The target is a GerMN domain-containing protein from Jeotgalibacillus, possibly just one domain of it. The binder, a nanobody, sits against a largely helical face bordered by loops and a strand.

Target sequence: MSVSPERHWFEVAPQVEEVLGGMFSEYNGVTLDLDPEPTRLILNTSFSQSTQNVEESLSELIYAANQTLINLGDIPEDESYIIVVKGENEEELLRHVFNYDTGY

Starting nanobody: QVQLVESGGGVVQAGGSLRLSCAASGSISSIFRLAWYRQAPGNVRRLVAAIFNRSGRTNYEDSVRGRFTISRDNAENTVSLQMNSLKPEDTAIYYCNVDSSPFPNLGGGGSWGQGTQVTVSS

Here is the predicted structure of the unmutated complex.
Amino acid sequence: MSVSPERHWFEVAPQVEEVLGGMFSEYNGVTLDLDPEPTRLILNTSFSQSTQNVEESLSELIYAANQTLINLGDIPEDESYIIVVKGENEEELLRHVFNYDTGY
Amino acid sequence: QVQLVESGGGVVQAGGSLRLSCAASGSISSIFRLAWYRQAPGNVRRLVAAIFNRSGRTNYEDSVRGRFTISRDNAENTVSLQMNSLKPEDTAIYYCNVDSSPFPNLGGGGSWGQGTQVTVSS
């Protein structure tokens, strides 16, 4: 039996949830948006554009999420994905595209 | 570029303590995140603890939470891992890792130390 891309992402999301919830009090949850590709891992937060030093916190959040994915070793290296951070009132604050072009 | 040297490893009985240190040199002002990883024989290298350089936010592997503490010493440009209540399953080579970029390539990155052995006897 094969594992679909949807099942793979649903299997890693709980680990992302645990790490981010433990590190960031502003973290409220994750939403997976699998269609169309590339997959978007949406991090829901209480951050806002007016949060002091928010850009640093957003970078740390995306980094922590992505490091969790990498540490699990389950993400296919040839799959591109996007990590999106949404703030209070569901506004998009930052996104970063993780493109696998040749693995480097 | 950051160069890393680990120290503090050794042999200790279960229940004991060790403190690992990692001295960083080179382009220290660009450090974004510092971490300790470990690798047991036949296993992949896995995260143990991490600290964001500016915010001080920390993350720990579940099996070490409450027993290990990562910290940064600003005066010596070092990152440390205090390891208490050590168990035989903590036996591994411990590696210091520094990342200078918030958005690394998918394959990982950053600078790595050479590793220091920790052996916990029962």
């Amino acid at each position: 039996m094969s594992v679909s891309p949807e099942r793979h992402w649903f299997e890693v999301a709980p680990q992302v949830e645990e790490v981010l919830g433990g590190m960031f009090s502003e973290y409220n949850g994750v939403t997976l948006d699998l269609d169309p590709e590339p997959t978007r891992l949406i991090l829901n937060t209480s951050f806002s554009q007016s949060t002091q030093n928010v850009e640093e916190s957003l970078s740390e959040l995306i980094y922590a999420a992505n490091q969790t994915l990498i540490n699990l070793g389950d993400i296919p290296e040839d799959e591109s994905y996007i990590i999106v951070v949404k703030g209070e009132n569901e506004e998009e604050l930052l996104r970063h595209v993780f493109n696998y072009d040749t693995g480097y | 570029q950051v160069q890393l040297v680990e120290s503090g490893g050794g042999v200790v009985q279960a229940g004991g303590s060790l403190r690992l240190s990692c001295a960083a040199s080179g382009s220290i002002s660009s450090i974004f995140r510092l971490a300790w990883y470990r690798q047991a024989p036949g296993n992949v290298r896995r995260l143990v603890a991490a600290i964001f350089n500016r915010s001080g936010r920390t993350n720990y592997e579940d099996s070490v939470r409450g027993r290990f503490t990562i910290s940064r010493d600003n005066a010596e440009n070092t990152v440390s891992l205090q390891m208490n209540s050590l168990k035989p399953e903590d036996t591994a080579i411990y590696y210091c890792n520094v990342d200078s970029s918030p958005f690394p390539n998918l394959g990982g990155g950053g600078s790595w130390g050479q590793g220091t052995q920790v052996t916990v006897s029962s």

All structures here are predictions, and changes in binding are computed from them rather than measured. Numbering is sequential along each chain, not by an antibody scheme. Swaps are always in the binder, and target residues are labelled as such. Each variant is compared with its parent, the best design so far.

Q: In CDR3, P102 grazes target S59 and Y63, while G107 and G109 make no lasting contact. What do P102G, G107F and G109H do?

A: Predicted affinity is about the same, so the parent stays. F107 reaches target I70 and binder P104 gains contacts, but binder F103 leaves target I62 and H96. These shifts may cancel.

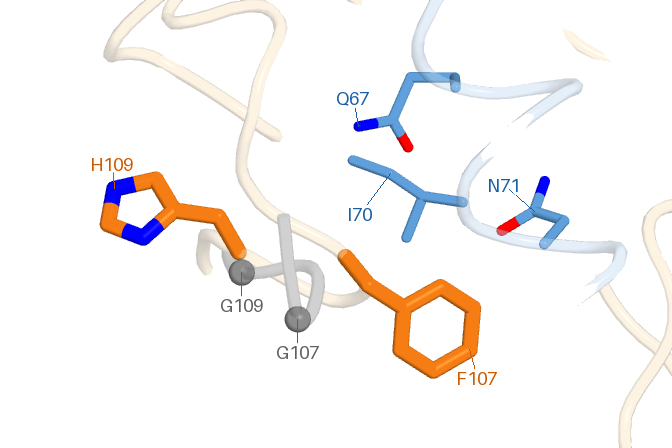
G107F and G109H near target Q67, I70 and N71, with the old binder laid onto the new pose (old side chains gray, new orange, target blue). Dashes in these pictures mark polar contacts in a single prediction; the discussion ignores those that don't recur across predictions.

Q: In CDR2, S55 hydrogen-bonds to target E60 and T58 brushes target M23, while CDR3's S101 brushes target Y63. What follows from S55R, T58L and S101D?

A: Predicted binding holds level, and the parent is kept. R55 forms salt bridges with target E56 and E60, but binder R57 loses its bridge to target E26, perhaps offsetting them. L58 and D101 stay marginal.

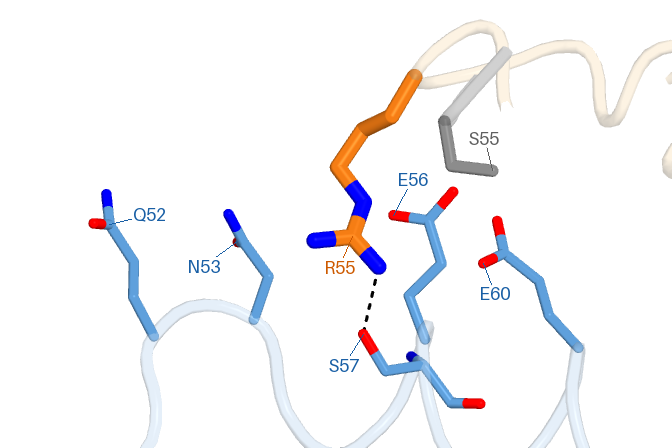
S55R beside target E56, S57 and E60.

Q: CDR3's F103 rests against target S59, I62 and H96, and G109 has no regular partner. How does F103Y with G109H fare?

A: It is an equivalent predicted binder and is not adopted. Y103 hydrogen-bonds to target S59 and touches I62, H96 and F98, while H109 only skims target I70. The added hydrogen bond brings no evident benefit.

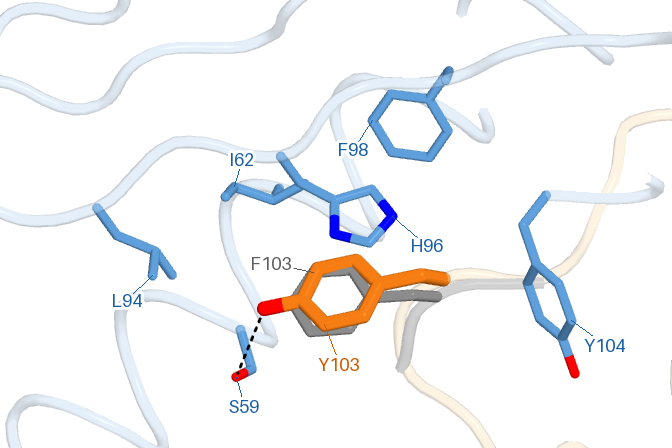
F103Y among target S59, I62, H96 and F98.

Q: CDR2's R57 bridges to target E26 and E60, touches F24 and hydrogen-bonds to the M23 backbone. What if R57T joins P102I and F103M, at the CDR3 positions near target S59?

A: The predicted loss is large, and the parent stands. No reliable pose emerges. Threonine lacks arginine's reach and charge, a plausible cause, though the CDR3 swaps may contribute.

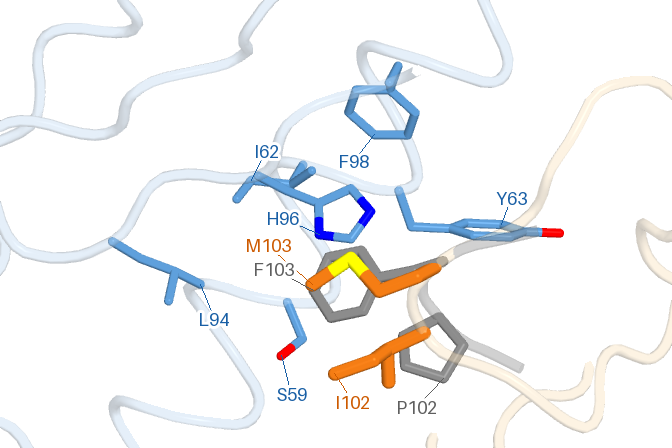
F103M and P102I near target S59, I62, Y63 and H96.

Q: P102 lightly meets target S59 and Y63, and F103 lies against target S59, I62 and H96. What happens with P102G plus F103Y?

A: Predicted affinity is higher, and this becomes the parent. G102 and Y103 only graze target Y63, but binder P104 now meets target I62 and H96, and its backbone hydrogen-bonds to target N66. Glycine's flexibility may let the loop settle differently, although neither swap improved the earlier combinations containing it.

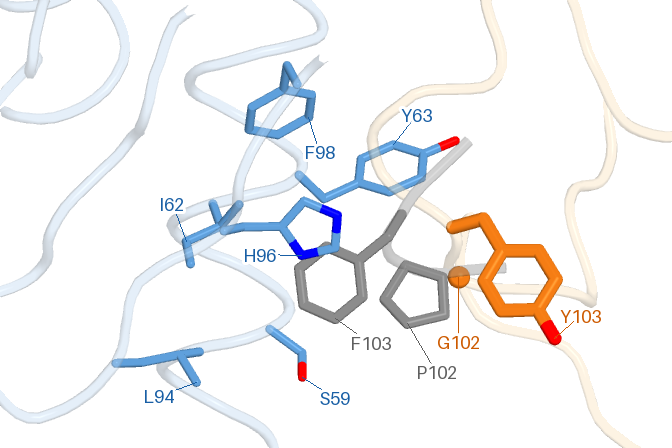
F103Y and P102G near target S59, I62, Y63 and H96.

Q: CDR1's F32 nestles against target S59, E60 and Y63. What does F32Y do alone?

A: It makes a poorer predicted binder and is dropped. Y32 hydrogen-bonds to target S59 and keeps Y63 but loses E60, while binder P104 loses target I62, N66 and F98. The hydroxyl probably disturbs a close fit.

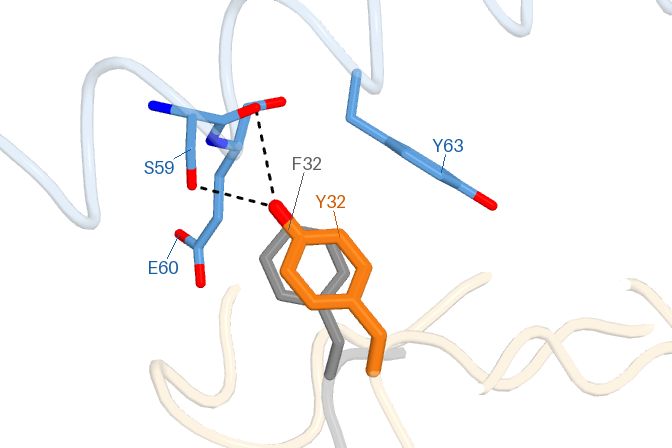
F32Y beside target S59, E60 and Y63.

Q: CDR2's F52 covers target M23, E60, Y63 and A64. Like F32, it lies against target Y63, which binder Y103 merely brushes. What comes of F32Y, F52L and Y103V?

A: Predicted affinity is much lower, with no dependable pose, so the parent remains. F32Y is already unfavorable alone, and removing two aromatic rings may compound the damage.

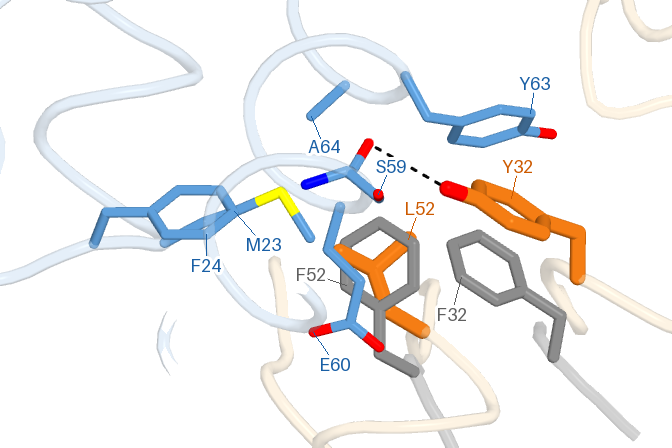
F52L and F32Y near target M23, E60, Y63 and A64.

Q: F52 spans target M23, E60, Y63 and A64, S55 bonds to target E60, and T58 skims target M23. How do F52Y, S55R and T58S fare?

A: They bring a large predicted loss and are discarded. The model cannot place this variant with confidence. S55R was tolerated in an earlier combination, so suspicion falls on burying a hydroxyl at 52, though that swap is not isolated.

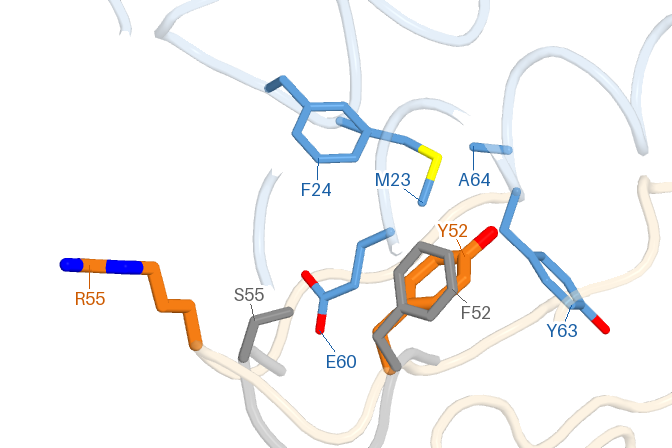
F52Y and S55R near target M23, E60 and Y63, with the variant laid onto the earlier design's pose.

Q: CDR3's G107 now sits at the edge of target Q67 and I70. What is the effect of G107D?

A: A predicted gain makes this the new parent. D107 lies against target I70. Binder framework R46 hydrogen-bonds to the target N71 backbone, and the binder N105 backbone to target Y100. Aspartate is no natural partner for isoleucine, so the benefit may come from loop shape.

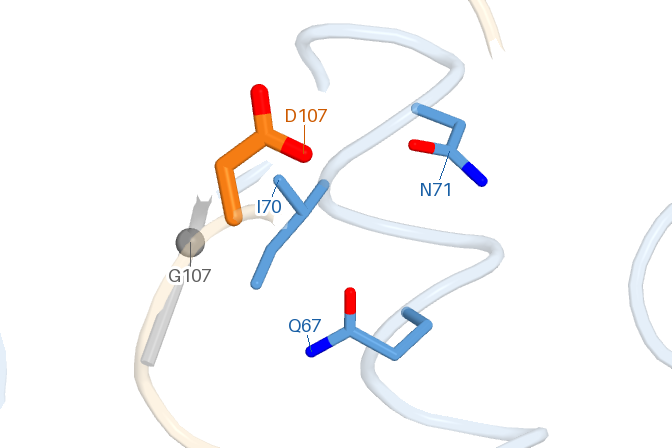
G107D beside target Q67, I70 and N71.

Q: F32 contacts target S59, E60 and Y63, and CDR3's G108 grazes target Y63 and Q67. What about F32M with G108D?

A: This is a far poorer predicted binder, and the parent is retained. M32 keeps only target Y63, D108 finds no stable partner, and binder P104 leaves target I62 and H96. Losing either the flat ring or glycine's flexibility could be responsible.

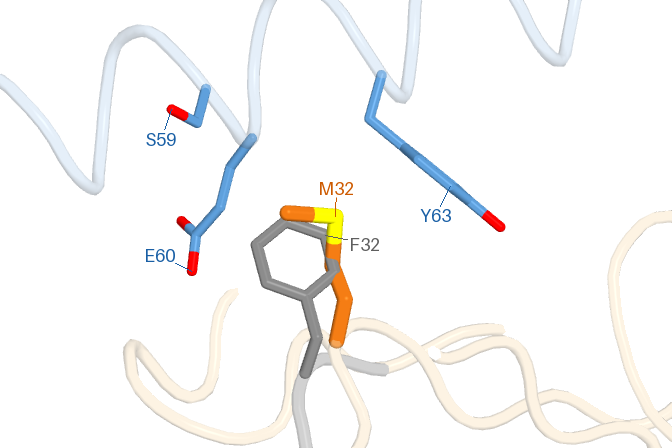
F32M beside target S59, E60 and Y63.

Q: CDR1's R33 leans on target Y63. What does R33Q change?

A: Predicted affinity is essentially unchanged, so the swap is not kept. Q33 holds target Y63 and hydrogen-bonds to Q67. Binder L47 gains target Q67 and N71, while binder P104 loses target I62 and H96. A positive charge seems dispensable here.

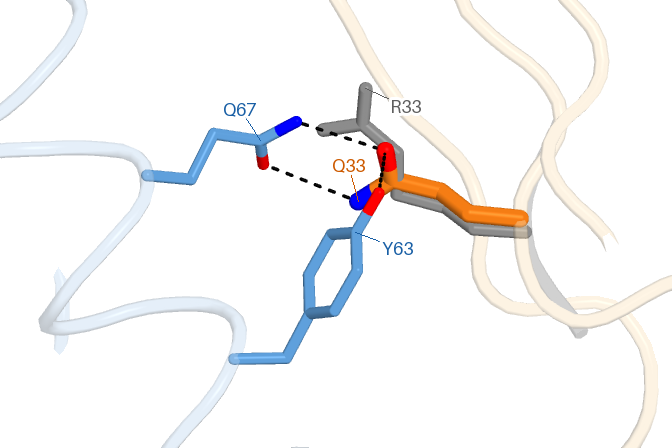
R33Q beside target Y63 and Q67.

Q: G102 only just reaches target Y63. What if G102P restores the original proline?

A: Predicted affinity is lower, and glycine stays. P102 touches target S59, but binder R46 loses target N71, binder F52 loses target A64, and binder P104 loses target I62. This single swap shows that glycine helps in this parent, probably by allowing a backbone shape that proline resists.

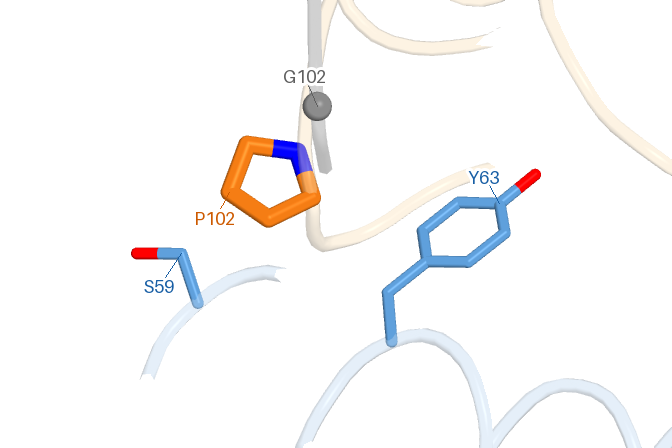
G102P near target S59 and Y63.

Q: R33 rests on target Y63, while CDR2's A50 and CDR3's G110 have no consistent contact. What do R33Q, A50T and G110S do together?

A: They give a better predicted binder, which becomes the parent. Q33 again touches target Y63 and bonds to Q67, T50 grazes target Q67, and S110 stays clear. Binder L106 gains target Y100. Since R33Q alone was neutral, at least one of the other swaps seems to matter, but the contacts do not explain how.

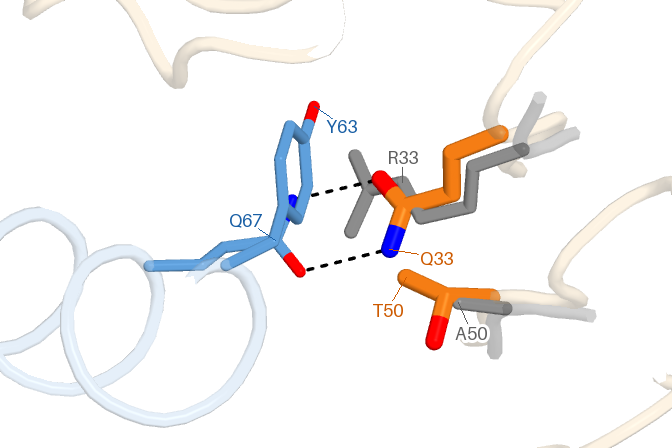
R33Q and A50T near target Y63 and Q67.

Q: F32 and F52 both lie against target E60 and Y63, and CDR2's N59 touches target M23. How do F32A, F52W and N59H turn out?

A: Predicted affinity is far lower, no trustworthy pose is found, and the parent stays. Alanine may leave a gap while tryptophan crowds the helix, but the swaps' effects cannot be separated.

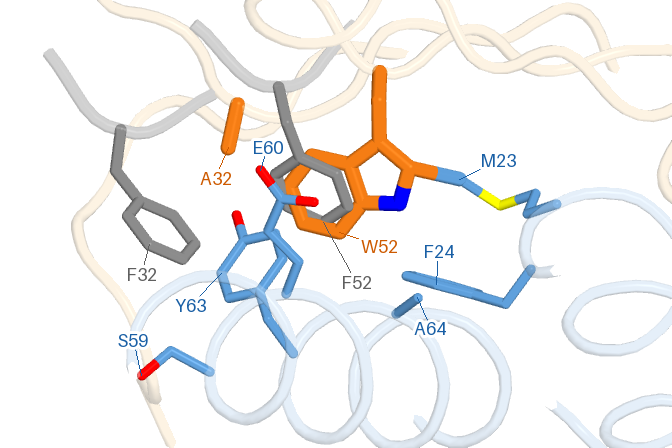
F52W and F32A near target M23, S59, E60 and Y63.

Q: In CDR3, D99 touches and hydrogen-bonds to target Y63, and L106 meets target Y100. What results from D99G with L106F?

A: The result is a large predicted loss, and neither swap is kept. G99 hardly reaches target Y63, while F106 preserves the target Y100 contact. The missing hydrogen bond is the likelier cause, though the bulkier ring may also count.

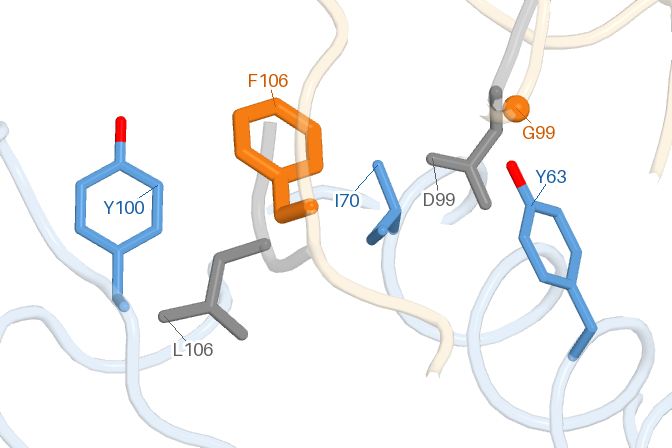
L106F and D99G near target Y63, I70 and Y100, with the old binder laid onto the new pose.

Q: S55 bonds to target E60, D99 bonds to target Y63, and Y103 now lies against target F98 and Y100. What do S55I, D99E and Y103F do?

A: They yield a much poorer predicted binder, leaving the parent in place. I55 and E99 touch their old partners without hydrogen-bonding, and F103 shifts to target S59, I62 and H96. Glutamate keeps the charge, so aspartate's shorter reach may matter, but the other swaps could share the blame.

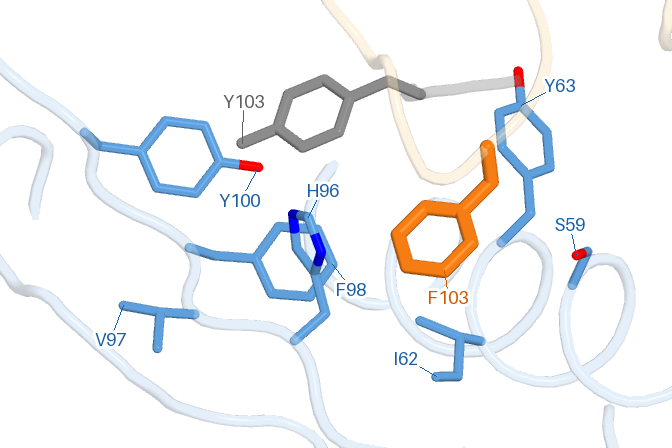
Y103F among target S59, I62, H96, F98 and Y100.

Q: Q33 meets target Y63 and Q67, D99 bonds to target Y63, and Y103 contacts target F98 and Y100. What is the outcome of Q33R, D99K and Y103Q?

A: Predicted affinity is much lower, and the parent is unchanged. R33 hydrogen-bonds to target Y63, K99 only touches it, and Q103 has no lasting contact. Losing the D99 bond and the ring at 103 probably both hurt, and the new positive charges may repel each other.

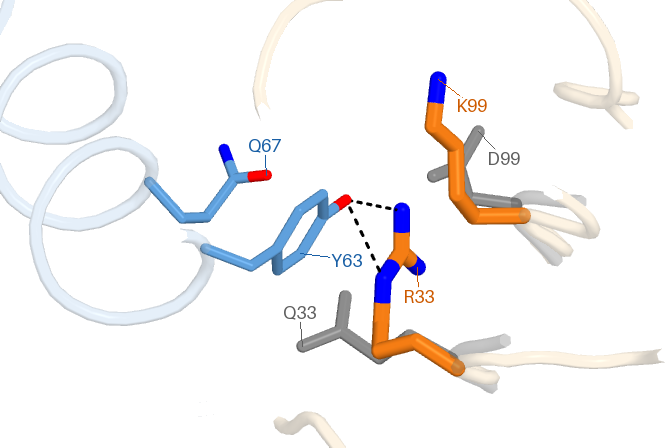
Q33R and D99K beside target Y63 and Q67.

The best design overall carries R33Q, A50T, P102G, F103Y, G107D and G110S. It is a far better predicted binder than the start, with a confidently modelled interface.

Final nanobody: QVQLVESGGGVVQAGGSLRLSCAASGSISSIFQLAWYRQAPGNVRRLVATIFNRSGRTNYEDSVRGRFTISRDNAENTVSLQMNSLKPEDTAIYYCNVDSSGYPNLDGGSSWGQGTQVTVSS

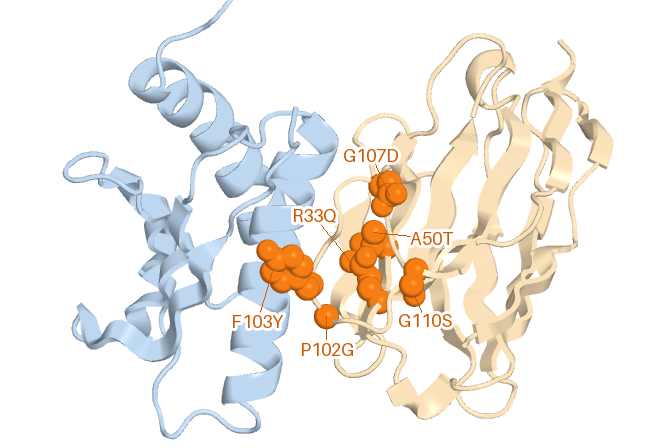
The whole final complex, target pale blue and binder pale orange, with side chains that differ from the start as orange spheres.

The predictions favor a binder built around target Y63, with phenylalanines at binder 32 and 52 against the helix and aspartate at 99 supplying a hydrogen bond. Every variant altering one of these positions brings a predicted loss, although only F32Y is tested alone. Beside them, the favored design has binder R57 pairing with target E26 and E60, binder S55 bonding to target E60, and binder Q33 bonding to target Q67.

In CDR3, the predictions favor glycine at 102 and aspartate at 107, each supported by a single swap. Binder P104 lies along the helix, while an aromatic Y103 and a hydrophobic L106 meet the target's F98 to Y100 stretch. The models argue against proline at 102, a hydroxyl at 32 and, less certainly, resizing the ring at 52 or removing the charge at 57. Extra hydrogen bonds or salt bridges appear to offer little when they displace existing contacts.